Client: The target is a bacterial PIN domain-containing protein: MTDYVLDASAVLAVIQEEPGAERIEAHLDTGCISAVNLAEVVGKLQDRGLGDNEIDELIALLDLDTRILDKDGAVFMGKLRQSTKVAGLSLGDRACLALAHSLGATAITMDRAWKDLEIGVAIEVAR

The starting minibinder is: MARRSPSRDRLMERVAELYRDAESDPEELEGIESLMRFLGRRVAKLDGEDVDAVRRRFQKLVAQ

Consultant: Nothing here is measured: the structures are predicted, and every outcome comes from comparing modelled interfaces.

Client: What does R4Y do? Binder R4 lies in a loop, with no lasting target contact.

Consultant: The variant ranks about level with its parent, the starting design. Y4 finds no steady partner either, so the edit is dropped.

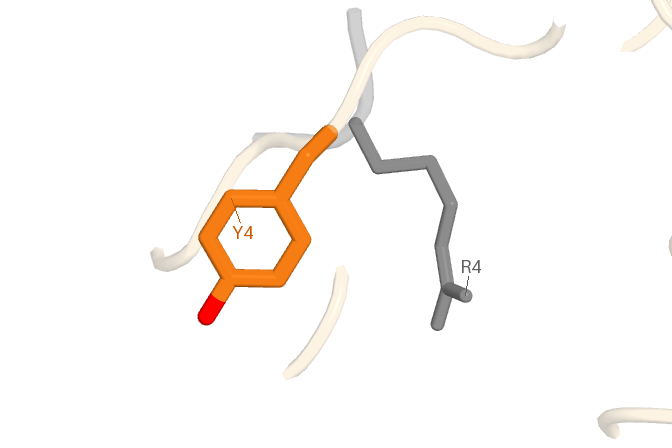
R4Y, with the old side chain gray and the new orange; target residues, blue in these close-ups, are too distant to appear. Dashes in these pictures mark polar contacts in a single prediction; the description keeps to bonds found in a majority of the models.

Client: Next come R8Y, L35S and L39Q together. In helix 1, R8 forms a salt bridge with target E57 and rests against L61. In helix 2, L35 grazes target I15, R48 and L58, while L39 leans on L58.

Consultant: It ranks far lower, and the prediction cannot place the binder reliably. Losing a charge pair and two nonpolar side chains could each matter, but their effects cannot be separated.

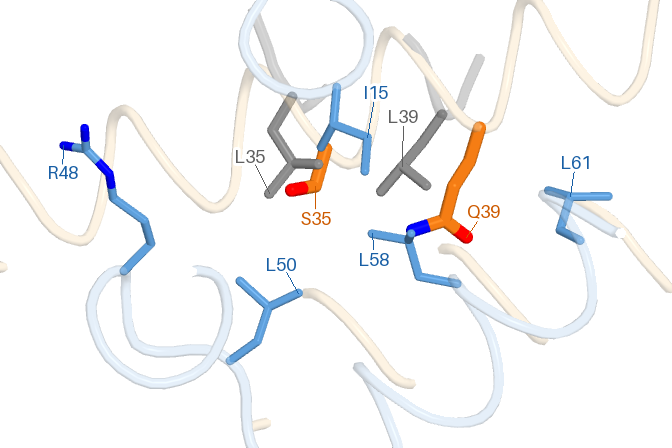
L39Q and L35S, with target I15, R48, L50, L58 and L61.

Client: And D52A, in helix 3, where the aspartate has no regular target partner?

Consultant: The ranking is essentially unchanged. Alanine also makes no lasting contact, and the parent stays.

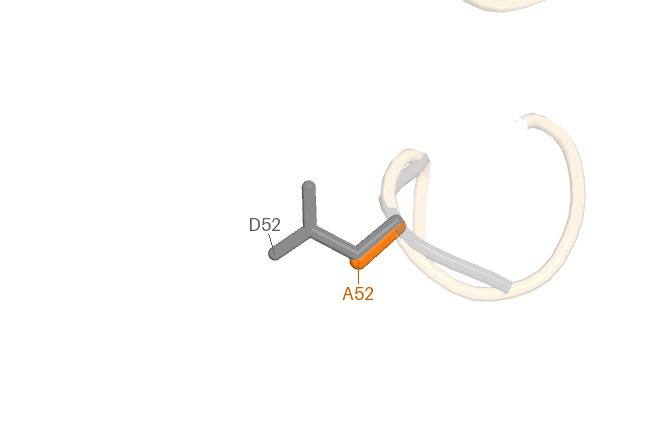
D52A, with no target residue near enough to draw.

Client: What about S34A? This helix 2 serine lies against target Q16 and E17 and hydrogen-bonds to the Q16 backbone.

Consultant: This variant ranks higher and becomes the parent. A34 touches both residues without the hydrogen bond. Alanine favors helices, which may outweigh the lost bond while keeping the side chain small.

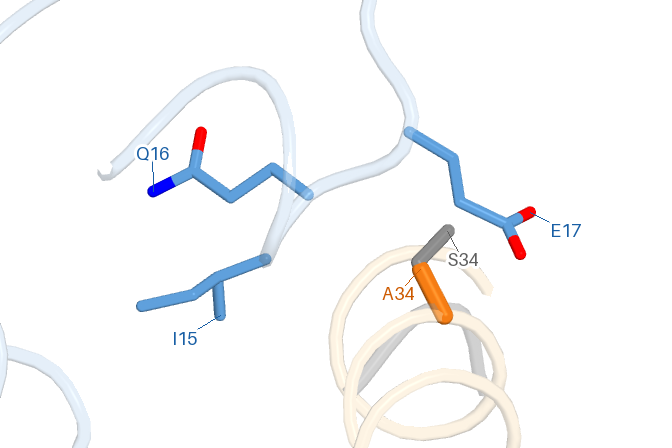
S34A, with target I15, Q16 and E17.

Client: How does L35M fare, given the leucine's faint contact with target I15, R48 and L58?

Consultant: It ties, roughly. The flexible methionine settles more fully against I15 and R48, but with no evident benefit, so leucine stays.

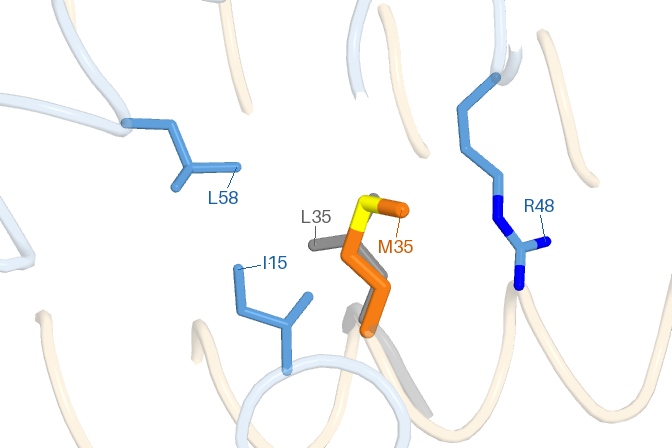
L35M, with target I15, R48 and L58.

Client: Then R42Q, in helix 2. The arginine pairs with target D29 and hydrogen-bonds to the backbone of L61 and L62.

Consultant: That ranks far lower. Glutamine keeps only the bond to L61. Shorter and uncharged, it apparently cannot tie the acid and both backbone sites together as arginine does.

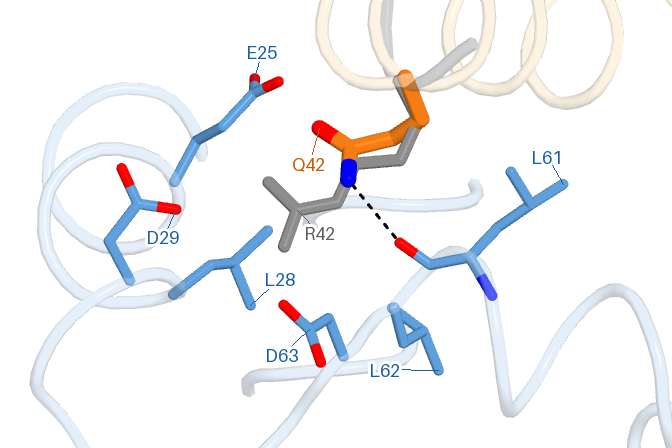
R42Q, with target E25, L28, D29, L61, L62 and D63.

Client: Suppose A34K, L39S and R41M are combined. A34 sits against target Q16 and E17, L39 meets L58, and R41 forms salt bridges with E17 and E25.

Consultant: The variant falls far below the parent, with no dependable binding arrangement predicted. Crowding at 34, lost nonpolar contact at 39 and lost charge at 41 are all plausible causes.

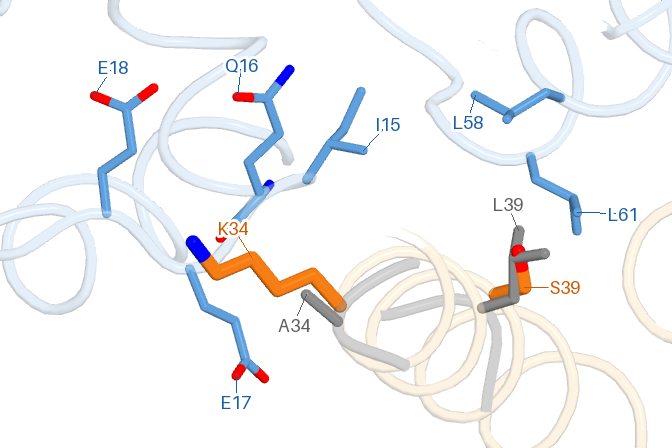
A34K and L39S laid onto the parent's pose, with target I15, Q16, E17, E18, L58 and L61.

Client: What of R14Q, L18R and R41V? In helix 1, R14 hydrogen-bonds to the target's G49 backbone and touches E54, and L18 meets G49. R41 pairs with target E17 and E25.

Consultant: They rank far lower together, and the binder's placement is uncertain. This variant also removes R41, hinting that its salt bridges matter, though other edits accompany it both times.

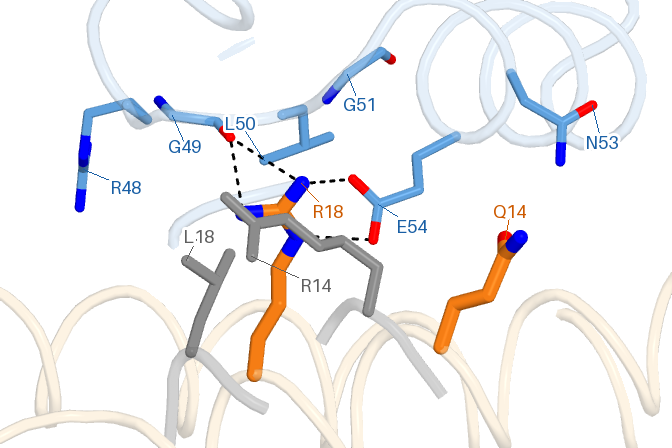
L18R and R14Q, with target R48, G49, L50, G51, N53 and E54.

Client: And R14N alone, replacing the arginine that reaches target G49 and E54?

Consultant: It ranks lower. N14 touches and hydrogen-bonds to E54 but misses the G49 backbone. Other contacts shift: binder R10 replaces R8 in pairing with target E57, binder L18 gains target L50, and binder L39 trades target L58 for L61. Arginine's reach may help hold the helices in position.

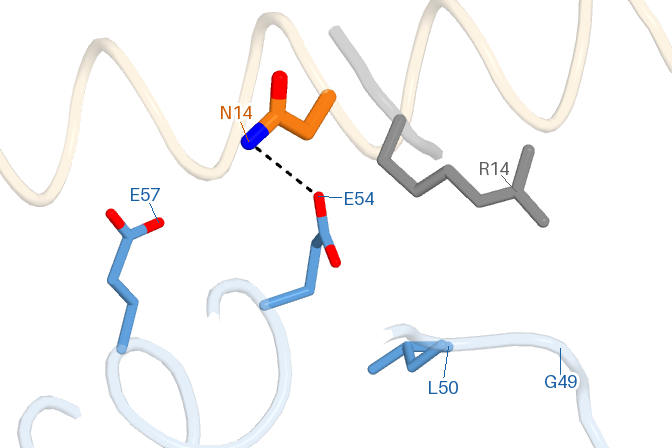
R14N, with target G49, L50, E54 and E57.

Client: What happens with R37I? This helix 2 arginine lies along target E17 and forms a salt bridge with it.

Consultant: The ranking is far lower. Isoleucine still touches E17 but cannot pair with its charge, and binder F38 loses target L28. The salt bridge probably helps seat this stretch of helix.

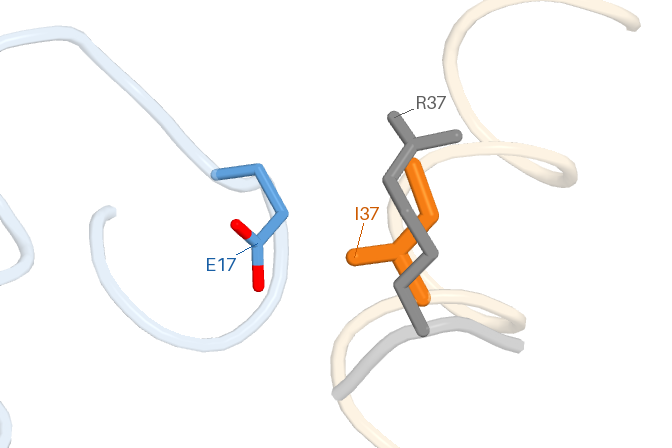
R37I, with target E17.

Client: How about L39W, enlarging the leucine that meets target L58?

Consultant: It ranks far below the parent. W39 contacts target L61 instead, while binder L35 takes up L58. The bulky ring likely fits poorly. With the earlier polar replacements, this suggests a need for a medium nonpolar side chain, though only tryptophan is tested alone.

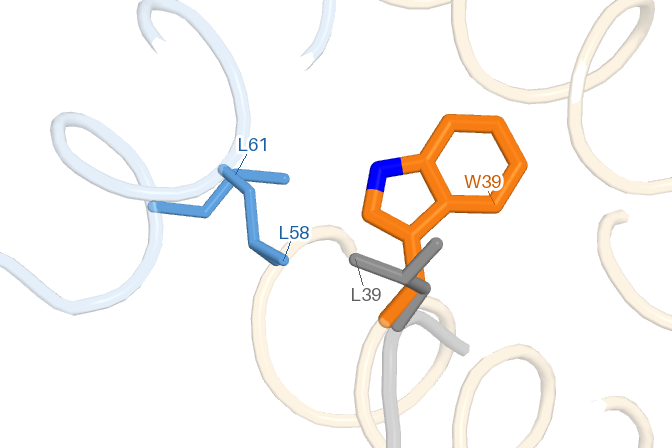
L39W, with target L58 and L61.

Client: Next are L11N, A34T and R37E. L11, in helix 1, nestles against target E54, E57 and L58; A34 touches Q16 and E17; R37 pairs with E17.

Consultant: This combination ranks far lower and yields no trustworthy docking. E37 would put like charges together, N11 removes a nonpolar contact, and T34 adds branching. No single edit can be blamed, although R37I already points to a sensitive position.

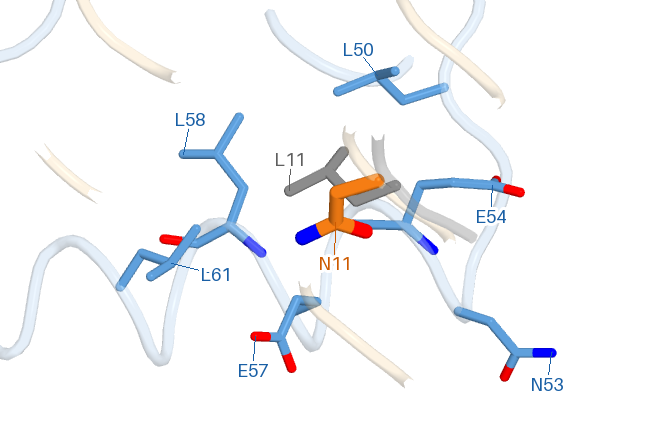
L11N laid onto the parent's pose, with target L50, N53, E54, E57, L58 and L61.

Client: What about L46K, where the helix 2 leucine rests on target L61?

Consultant: It ranks higher, making it the new parent. K46 keeps the L61 contact and adds a salt bridge to target D63. Lysine's carbon chain can probably stand in for leucine while its charged tip reaches the acid.

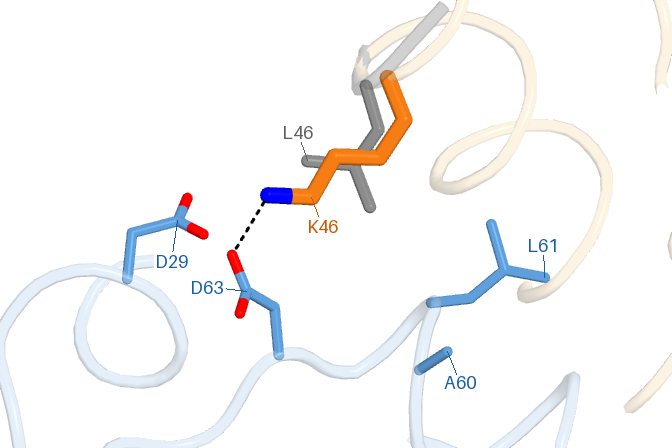
L46K, with target D29, A60, L61 and D63.

Client: Now S7A, I32V and V43I. S7, in helix 1, touches and hydrogen-bonds to target E57. In helix 2, I32 brushes target R48 and V43 meets L61.

Consultant: The variant ranks higher, and all three edits carry forward. A7 touches E57 without the hydrogen bond, V32 still only brushes R48, and I43 stays on L61. Binder E28 gains a salt bridge with target R48, while binder L18 loses target G49. That bridge, a steadier helix or a fuller fit at 43 might help, but no edit is isolated.

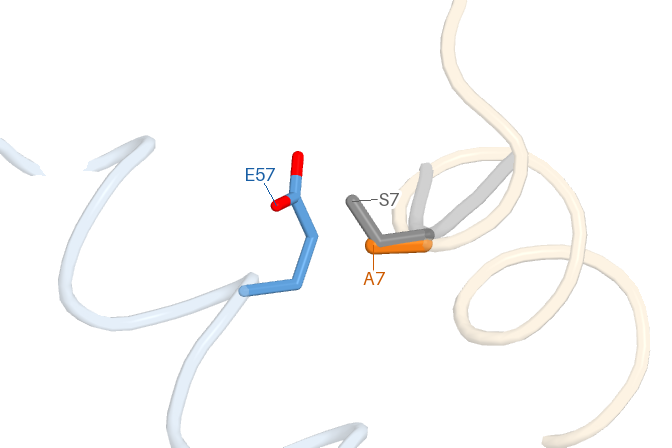
S7A, with target E57.

Client: And G31E, at a helix 2 glycine that just skims target R48?

Consultant: There is no real change in rank. E31 contacts target Q16, but binder E28 loses its bridge to R48. The two may offset each other, and glycine stays.

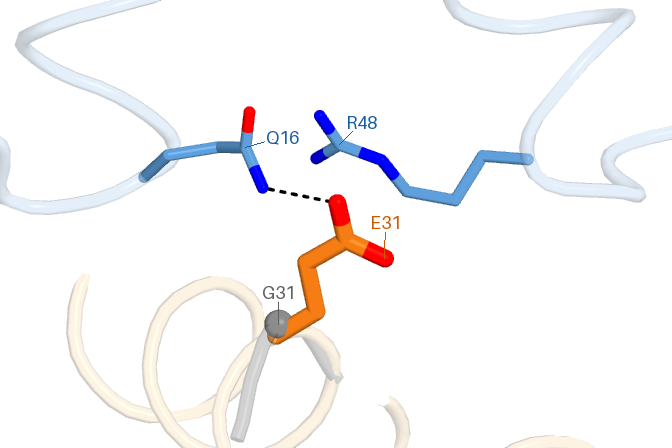
G31E, with target Q16 and R48.

Client: What does L35M do in this parent, where L35 still grazes target I15, R48 and L58?

Consultant: Again it ranks about the same and is not kept. M35 lies against I15 and R48, and binder F38 gains target E25. However, the binder's E28 loses its bridge to R48, and its R42 no longer nestles against target L62.

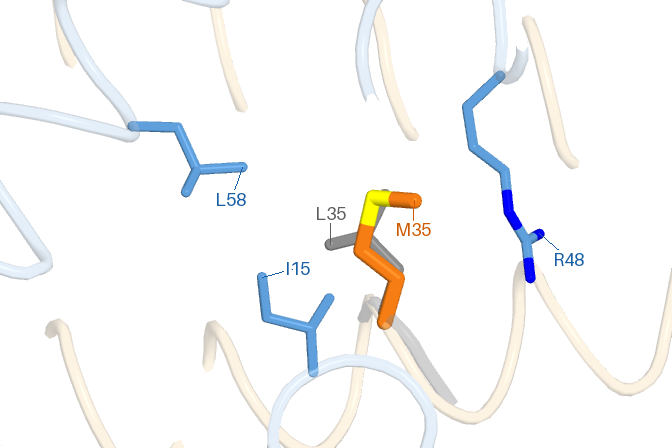
L35M in the later parent, with target I15, R48 and L58.

Client: Which design is best overall?

Consultant: The one carrying S7A, I32V, S34A, V43I and L46K. It ranks far higher than the start, with a confidently predicted interface: MARRSPARDRLMERVAELYRDAESDPEELEGVEALMRFLGRRIAKKDGEDVDAVRRRFQKLVAQ

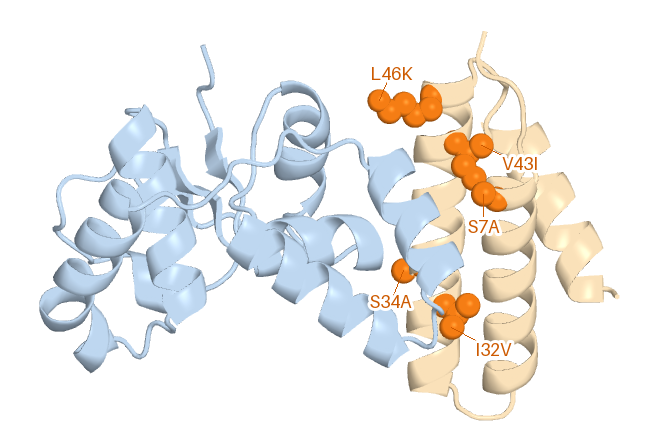
The final complex, target pale blue and binder pale orange, with side chains that differ from the start as orange spheres.

Client: So what does this target want from a binder?

Consultant: The predictions favor nonpolar contacts bordered by positive charges. Binder L11, L39 and I43 cover target L58 and L61, while F38, never edited, meets target V14, I15, L28 and L62.

Around them, single edits support binder R37 for target E17, R42 for D29 and the L61 and L62 backbone, K46 for D63, and R14 for the G49 backbone. Less directly supported are binder R8 with target E57, R41 with E17 and E25, K45 with D29, and E28 with R48.

Small alanine is favored at binder position 34, position 35 accepts leucine or methionine, and the edits at 4 and 52 make little difference. The predictions argue against tryptophan at 39, against short, neutral replacements for the arginines at 14, 37 and 42, and, less certainly, against polar residues at 11 and 39.